# Editing a nanobody against a DUF3562 domain-containing protein

Target, a DUF3562 domain-containing protein from Microbacteriaceae: MDSKQEKNAVDDVVRRLEVRYADLPTGRVKSVVTECHGSLSDKPIRDFIPVLVEHAARSQLRAERDAAPFEAPHAA

Starting nanobody (numbered sequentially, not by an antibody scheme): QVQLQESGGGLVQPGGSLRLSCAASGSTFEDDFFGWYRQVPGKERELVATIDDEGNTYFADSARGRFTISRGNAKNTVYLQMNNLKPEDTAVYYCWSLLLNSDLELTWGQGTQVTVSS

Predicted structure:
């Protein structure tokens, strides 16, 4: 996988996760994916990068959603 | 260290099916990704299918709709079901494992030949 193919595949990750997490602020999904992608810049085998990025970003976004179930709107 | 052993390759006619198996042994598998890639001699490898630690699956466009990947019940085995096989699917198929908790340590199997020939 060359760097152009990698970028396109990571862009597809952003699009899929934006649908999954449509209730998050605009740009949050892209920010998380970009951070995860950057953290893997030193890994030698690039073919797996899009799968790793999607997994890491989904885990982080899910954790943010799980932390939010007790948001201030239902102030007890 | 994870060790991987592939099986199930062989010669099949176009339109046929094969199921590849990958037995994994070694460290914990709860946090591991598993998948398959294939290589035609003289060409770059192609990542065919991936299954993550939560069971989500990812496929190359060339495999989408024809291949499925799964884990065995309570087993450290990963399967690639290949249907409607075409001559362009001819390659050596390698199982791979990526251990997330060991700094993304990557392990490859020895490969199994799949030949689709009329």
């Amino acid at each position: 996988m060359d760097s152009k193919q990698e970028k396109n595949a990571v862009d597809d990750v952003v699009r899929r996760l934006e649908v999954r997490y449509a209730d998050l602020p605009t740009g949050r999904v892209k920010s998380v994916v970009t951070e995860c992608h950057g953290s893997l810049s030193d890994k030698p085998i690039r073919d797996f990068i899009p799968v790793l990025v999607e997994h890491a970003a989904r885990s982080q976004l899910r954790a943010e959603r799980d932390a939010a179930p007790f948001e201030a709107p239902h102030a007890a | 260290q994870v060790q991987l052993q592939e099986s199930g390759g062989g010669l099949v006619q176009p339109g046929g099916s094969l199921r590849l198996s990958c037995a994994a042994s070694g460290s914990t598998f709860e946090d591991d990704f598993f998948g398959w890639y294939r290589q035609v001699p003289g060409k770059e490898r192609e990542l065919v299918a991936t299954i993550d630690d939560e069971g989500n699956t990812y496929f190359a466009d060339s495999a989408r709709g024809r291949f499925t990947i799964s884990r065995g019940n309570a087993k450290n085995t990963v399967y690639l079901q290949m249907n409607n096989l075409k001559p362009e699917d001819t390659a050596v198929y390698y199982c791979w494992s990526l251990l997330l908790n060991s700094d993304l340590e990557l392990t490859w199997g020895q490969g199994t030949q799949v030949t689709v020939s009329s």

All structures and binding effects described here were predicted by computation, and none were measured.

## 1. D52Q, Y58R and L106R

With D52Q and Y58R in CDR2 and L106R in CDR3, the first variant underperformed the starting design in silico. It removed an acid and added two positive charges. Neither protein could be placed reliably on the target, so no contact explained the decline. The starting design remained the parent.

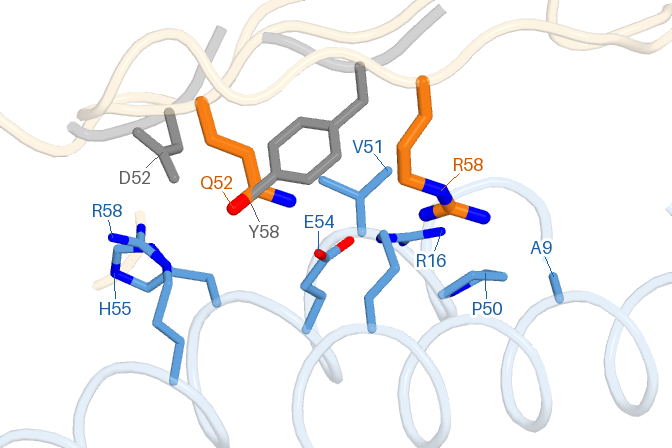
Y58R and D52Q near target Arg16, Val51, Glu54, His55 and Arg58, with old side chains in gray, new ones in orange and target residues in blue. Only one of the repeated predictions is pictured each time, with dashes for its possible hydrogen bonds; the text counts only contacts that most of the models share.

## 2. E54Y, Y58D and L98V

E54Y and Y58D in CDR2, with L98V in CDR3, left predicted binding essentially unchanged. An acid and an aromatic ring traded places, and one aliphatic side chain was shortened. The binding mode stayed uncertain, and the edits were dropped.

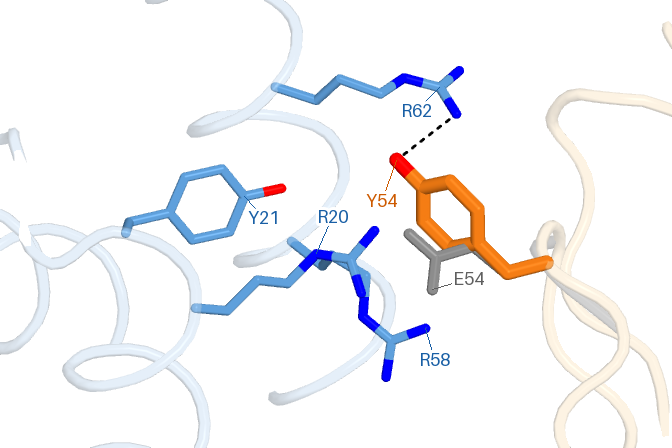
E54Y with target Arg20, Tyr21, Arg58 and Arg62, the old binder overlaid on the new pose.

## 3. D53N, Y58F and L106M

D53N and Y58F in CDR2, together with L106M in CDR3, scored about level with the parent. These conservative edits removed a charge and a hydroxyl and made one hydrophobic side chain more flexible. No dependable interface emerged, and the parent was retained.

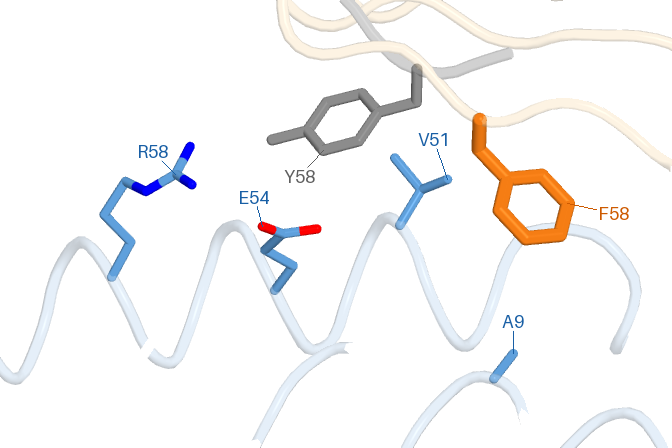
Y58F with target Ala9, Val51, Glu54 and Arg58.

## 4. F33L, D53H and L104I

One edit in each CDR, F33L, D53H and L104I, made little difference to computed binding. With the nanobody's placement still unresolved, this tie said little about what the positions needed. None of the edits was kept.

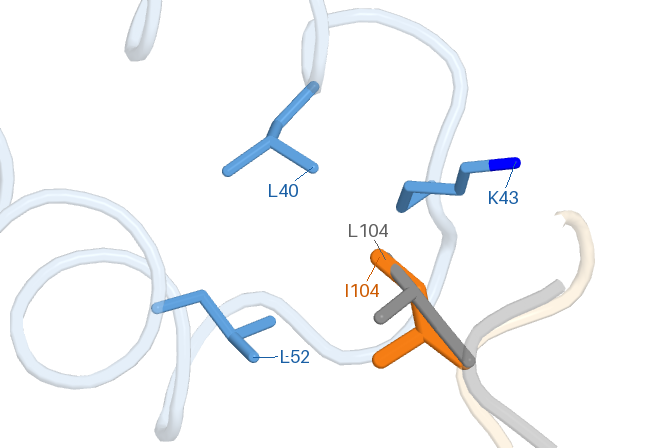
L104I with target Leu40, Lys43 and Leu52.

## 5. D52E, W96M and D103E

D52E in CDR2, with W96M and D103E in CDR3, was not expected to alter affinity appreciably. Lengthening two acids and replacing an indole with a flexible chain produced no credible docking arrangement. The starting design stayed as the parent.

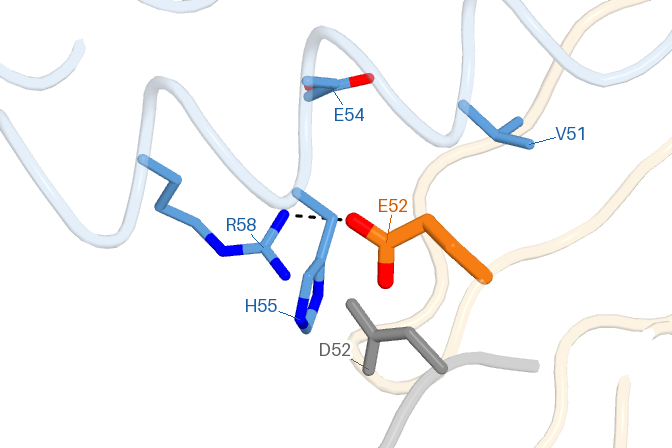
D52E with target Val51, Glu54, His55 and Arg58.

## 6. T50W, N56F and L98I

When T50W and N56F in CDR2 were combined with L98I in CDR3, predicted binding improved, and the variant became the parent. For the first time the nanobody had a well-defined position. Its Trp50 lay against target Val51 and Glu54, its Phe56 against target Arg58, and its Ile98 against target Phe48 and Leu52, all helical residues.

Two small polar side chains had become broad rings, which can cover both hydrophobic residues and the aliphatic stems of charged ones. That plausibly helped seat the binder, although no edit could be credited alone.

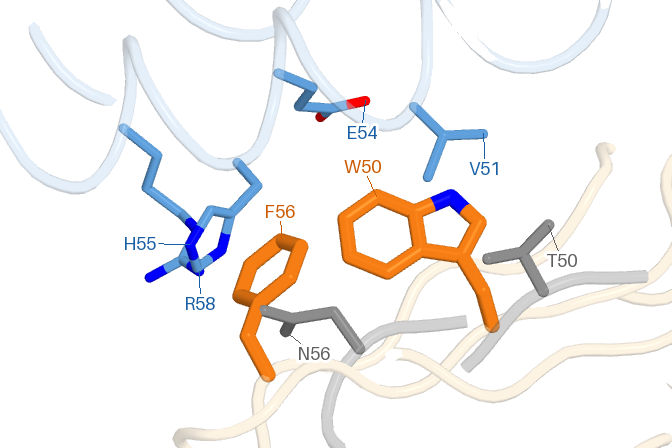
N56F and T50W with target Val51, Glu54, His55 and Arg58.

## 7. D52H

The single CDR2 edit D52H was expected to reduce affinity. In the parent, binder Asp52 formed a hydrogen bond to target His55 and a salt bridge with target Arg58. With histidine there, the complex was no longer reliably defined. A larger, mostly neutral ring cannot replace a carboxylate opposite arginine, which probably accounted for the loss. Asp52 was kept.

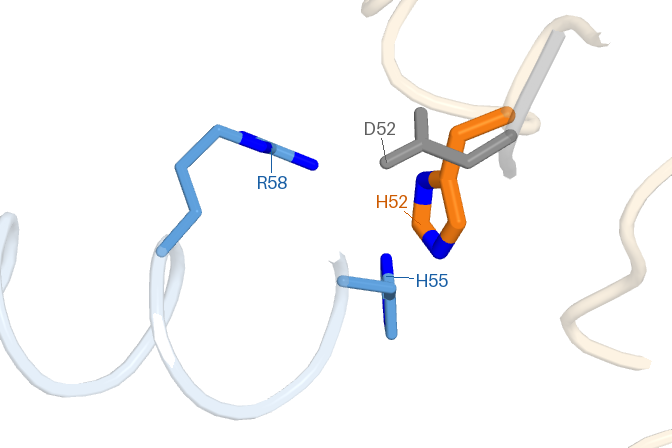
D52H with target His55 and Arg58, overlaid on the parent's pose.

## 8. W50K, D53H and L100F

Computed binding went down with W50K and D53H in CDR2 and L100F in CDR3, and the variant was set aside. Binder Trp50 had covered target Val51 and Glu54, whereas binder Asp53 only grazed target His55, and binder Leu100 only brushed target Leu52 and His55. The variant had no trustworthy placement. Replacing the broad indole with a thin, charged lysine was a plausible cause, but was not tested separately.

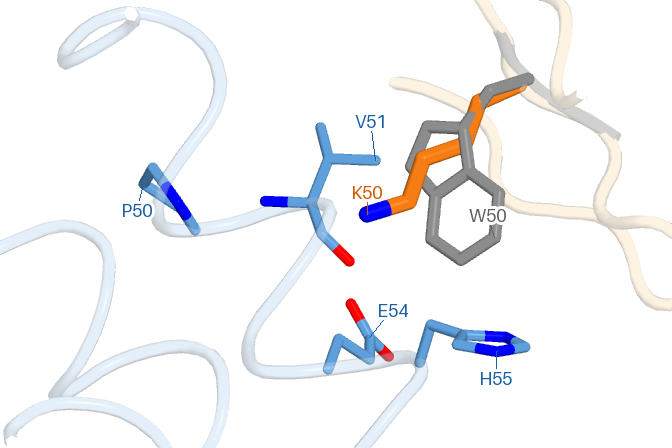
W50K with target Pro50, Val51, Glu54 and His55, overlaid on the parent's pose.

## 9. E54L, F56L and W96L

Three edits to leucine, E54L and F56L in CDR2 and W96L in CDR3, gave a variant inferior by the score. Binder Glu54 had formed salt bridges with target Arg58 and Arg62, binder Phe56 had rested on Arg58, and binder Trp96 had met target Phe48. Leucine supplies neither a charge nor a flat aromatic face, so any of these edits could explain why the docking became uncertain. The parent stood.

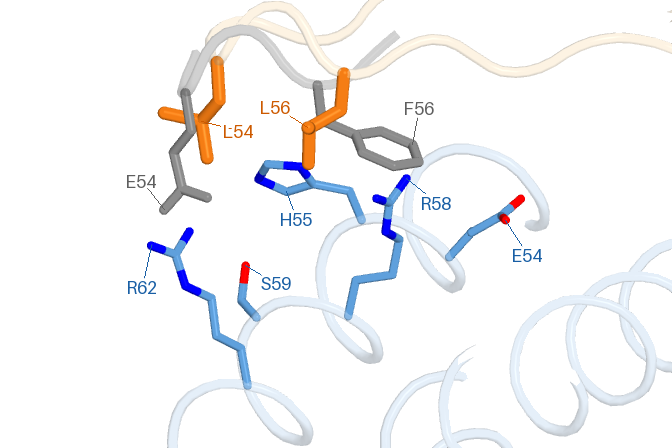
F56L and E54L with target Glu54, His55, Arg58 and Arg62.

## 10. D53Y

D53Y, alone in CDR2, reduced predicted binding and was discarded. Binder Asp53 had made only glancing contact with target His55, yet with tyrosine the nanobody lost its defined position. So small a contact did not explain the result. The added bulk, or the loss of negative charge near the target's arginines, may have mattered.

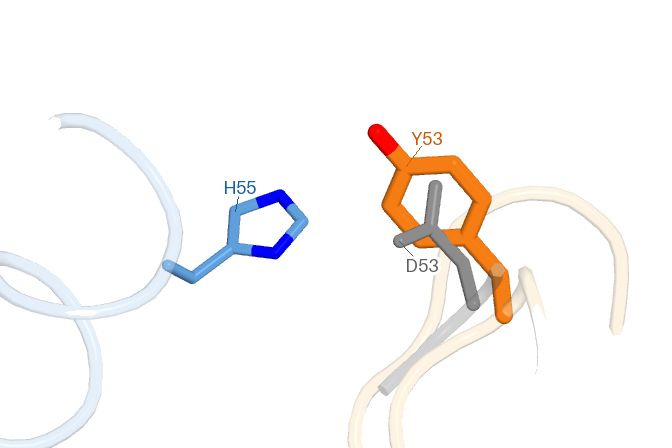
D53Y with target His55, overlaid on the parent's pose.

## 11. D52W, D103G and L104K

D52W in CDR2, with D103G and L104K in CDR3, underperformed in silico and was not carried forward. Binder Asp52 had bonded to target His55 and Arg58. Binder Asp103 had paired with target Lys43, in a loop, and binder Leu104 had nestled against target Lys43, Ile45 and Leu52. No reliable complex remained. Removing two acids and putting a lysine near a target lysine probably spoiled the charge match, though the edits' separate effects were unknown.

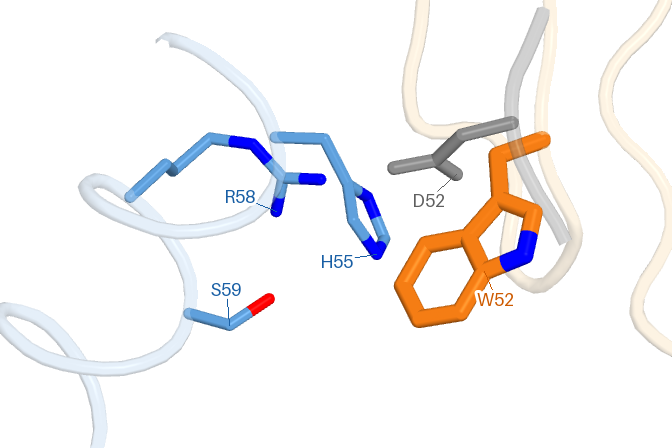
D52W with target His55, Arg58 and Ser59, overlaid on the parent's pose.

## 12. L100N

With the CDR3 edit L100N, computed binding went up sharply, and this variant became the parent. Binder Leu100 had only skimmed target Leu52 and His55, and Asn100 made no lasting contact at all.

Instead, the whole nanobody repositioned. In CDR1, Asp31 gained a backbone hydrogen bond to target His55 and a salt bridge with target Arg62, while Phe33 came against target Glu54. Binder Glu54 and Phe56 lost their contacts with target Arg58, and binder Ile98 left target Phe48. The gain therefore seemed to come from the new arrangement, with no direct bond from asparagine to explain it.

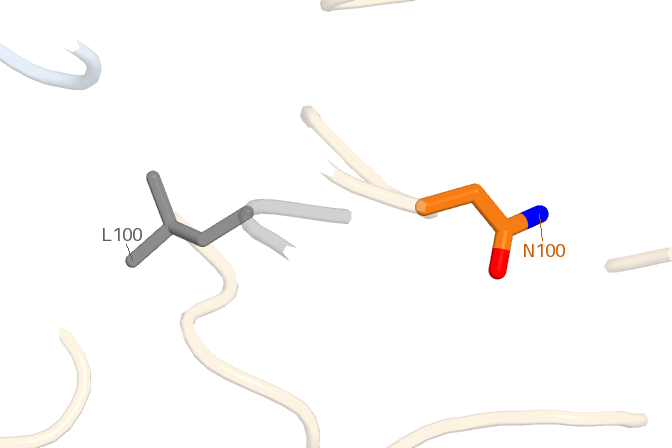
L100N, with the old binder overlaid on the new pose and no target residue close enough to draw.

## 13. F33N, D53Q and F56E

F33N in CDR1, with D53Q and F56E in CDR2, was expected to reduce affinity greatly and was rejected. In the new parent, binder Phe33 lay across target Glu54, His55 and Arg58, binder Asp53 bridged to target Arg58 and Arg62, and binder Phe56 leaned on target Arg20. The variant could not be placed with confidence. Losing two rings and a well-positioned acid probably removed more than the new glutamate could supply.

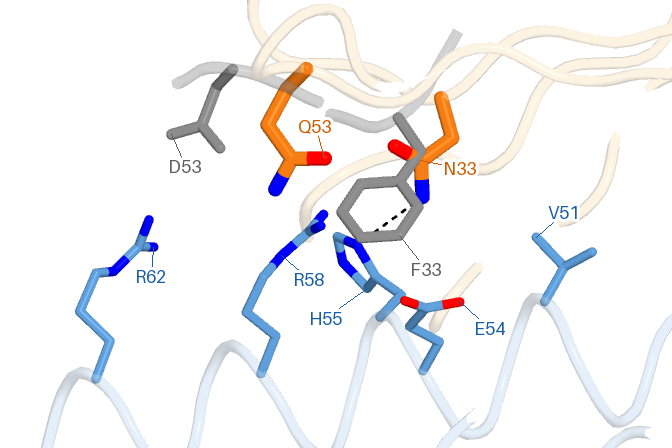
F33N and D53Q with target Glu54, His55, Arg58 and Arg62.

## 14. D52E, F56Y and L104F

Predicted binding was about unchanged by D52E and F56Y in CDR2 and L104F in CDR3, so the parent stayed. Binder Asp52 had paired with target Arg20 and Arg58. The longer Glu52 kept only Arg20 and approached the like charge of target Glu54, while the binder's own Glu54 switched from Arg20 to Arg58.

Binder Tyr56 preserved the ring contact with Arg20. Binder Phe104 settled on target Ala56, where leucine had made only light contacts with that residue and its surroundings. Small gains and losses may have cancelled.

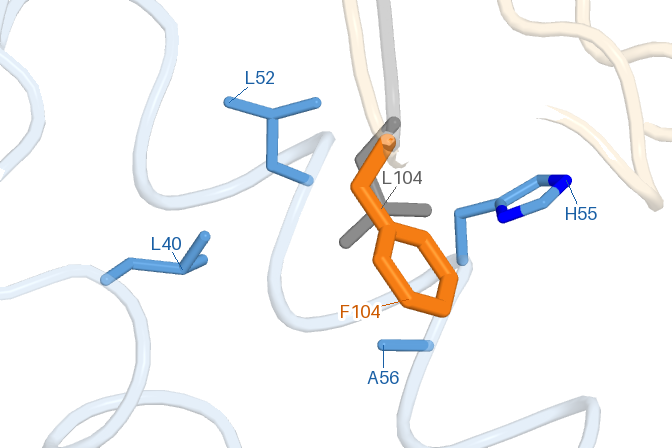
L104F with target Leu40, Leu52, His55 and Ala56.

## 15. S102P

The lone CDR3 edit S102P made the variant markedly inferior by the score, and serine was kept. Neither side chain touched the target consistently. Elsewhere, binder Glu54 gained a salt bridge with target Arg58, and binder Asn100 met target His55. Binder Phe33 lost Arg58, and framework Glu44 lost a hydrogen bond to the backbone of target Met1.

These exchanges did not clearly explain so large a drop. Proline restricts the backbone and lacks an amide hydrogen, so it may have disfavored the loop shape this arrangement required.

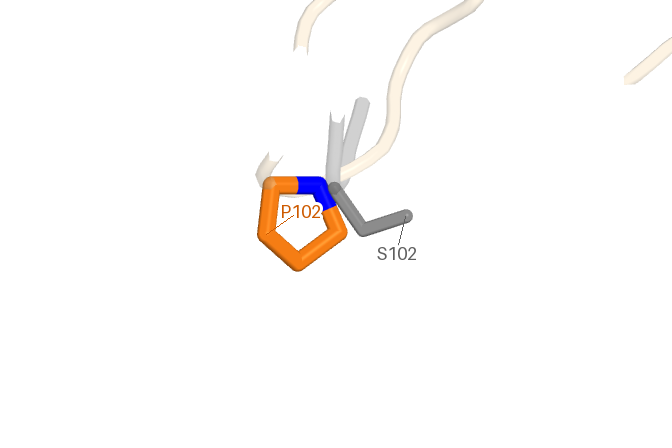
S102P, with no target residue close enough to draw.

## 16. F33Y, E54Q and F56D

Computed binding fell steeply with F33Y in CDR1 and E54Q and F56D in CDR2, leaving the parent in place. Binder Phe33 had covered target Glu54, His55 and Arg58, binder Glu54 had paired with target Arg20 and Arg62, and binder Phe56 had contacted Arg20. The variant's docking was unresolved. Neutralizing the glutamate, removing the ring at 56 or crowding in a hydroxyl at 33 could each have contributed.

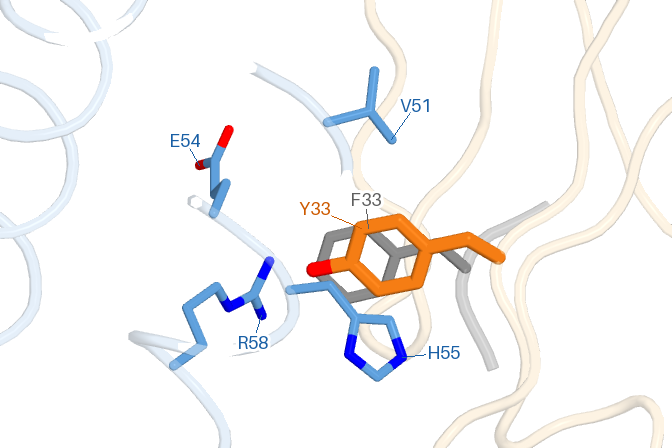
F33Y with target Val51, Glu54, His55 and Arg58.

## 17. D31K, F33I and W50T

D31K and F33I in CDR1, with W50T in CDR2, badly underperformed in silico and were dropped. The nanobody moved, and its Lys31 held neither of the bonds that Asp31 had made to target His55 and Arg62. Binder Ile33 retained only His55 from the phenylalanine's contacts, and binder Thr50 met target Val51 where tryptophan had met target Glu54.

Binder Asn100 gained a hydrogen bond to His55, but binder Asp52 lost its salt bridge with target Arg20, and binder Asp53 lost those with target Arg58 and Arg62. This broad loss of charge pairing probably drove the decline, though it could not be traced to one edit.

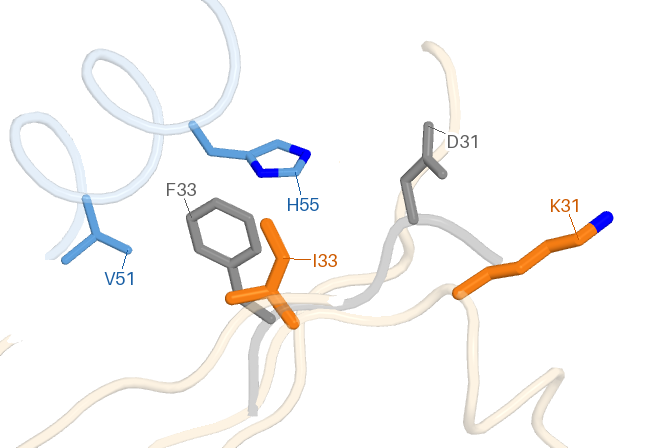
F33I and D31K with target Val51 and His55, the old binder overlaid on the new pose.

## 18. T28V, F33I and N100L

T28V and F33I in CDR1, with N100L in CDR3, outperformed the parent in silico and were carried forward. The nanobody shifted again. Its Ile33 fitted against target Val51 and His55, where phenylalanine had spanned target Glu54, His55 and Arg58. The restored Leu100 reached His55, while Val28, like threonine before it, made no persistent contact.

Binder Trp50 and Asp52 also closed in on His55, the latter with a hydrogen bond. This gathering around the histidine apparently outweighed the loss of the bonds from binder Asp31 and Glu44. F33I had also appeared in the previous variant, and leucine's removal from position 100 had once helped, so both positions seemed to depend on their neighbors.

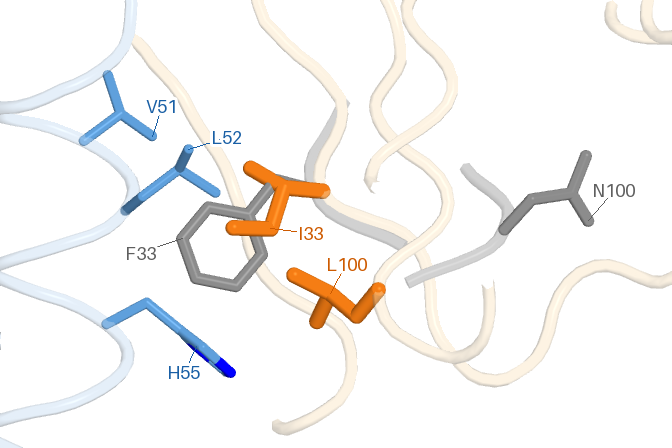
F33I and N100L with target Val51, Leu52 and His55, the old binder overlaid on the new pose.

## 19. D52Y, F56L and L106V

Predicted binding was greatly reduced by D52Y and F56L in CDR2 and L106V in CDR3, and the parent was retained. Binder Tyr52 still touched target His55 but lacked the aspartate's hydrogen bond to it and salt bridge with target Arg58. Binder Leu56 kept Arg58 but exchanged target Glu54 for His55. The shorter binder Val106 kept target Phe48 but no longer reached target Ile45.

Binder Glu54 also lost its salt bridge with target Arg62, and a new backbone hydrogen bond from binder Gly55 to Arg58 evidently did not compensate. Weaker charge pairing and thinner hydrophobic contact were both plausible causes.

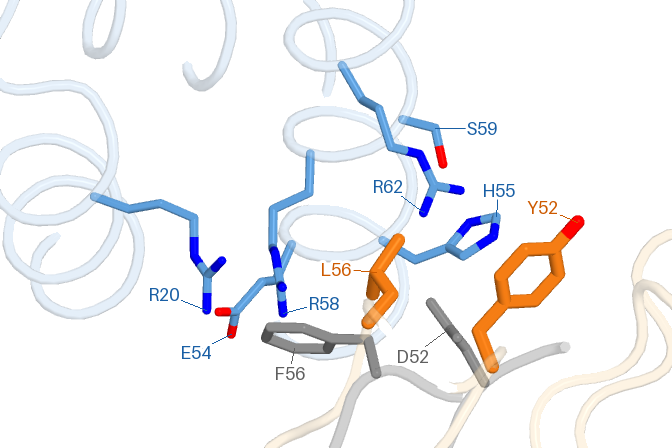
F56L and D52Y with target Glu54, His55, Arg58 and Arg62.

## What the predictions favor

The best design was variant 18, which carried T28V, F33I, T50W, N56F and L98I relative to the start. Its predicted binding was far better, and its interface was modelled with confidence.

Final sequence: QVQLQESGGGLVQPGGSLRLSCAASGSVFEDDIFGWYRQVPGKERELVAWIDDEGFTYFADSARGRFTISRGNAKNTVYLQMNNLKPEDTAVYYCWSILLNSDLELTWGQGTQVTVSS

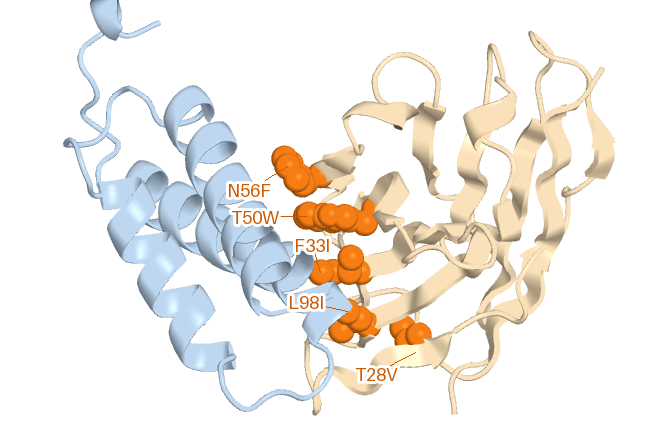
The whole final complex, with the target in pale blue, the binder in pale orange and side chains that differ from the start as orange spheres.

The predictions favored hydrophobic cover for target Ile45, Phe48, Val51 and Leu52. Binder Trp96, Ile98, Leu104 and Leu106 supplied it, helped by framework Trp108 and Tyr37, which also hydrogen-bonded to the backbone of target Asp47. Beside this patch, binder Ile33, Trp50 and Leu100 surrounded target His55.

The target's arginines called for acids and rings. Binder Asp52 bonded to His55 and Arg58, and binder Glu54 paired with Arg58 and Arg62. Binder Phe56 lay on target Glu54 and Arg58, and binder Tyr58 on target Arg16.

Among single edits, the predictions disfavored histidine at binder position 52, tyrosine at 53 and proline at 102. Once a binding mode was established, every variant that gave up an acid at 52 or 54, or a ring at 50 or 56, also did worse, although most carried other edits. The most consistent guidance was to keep those acids and rings, and to judge positions 33 and 100 in the context of the whole interface.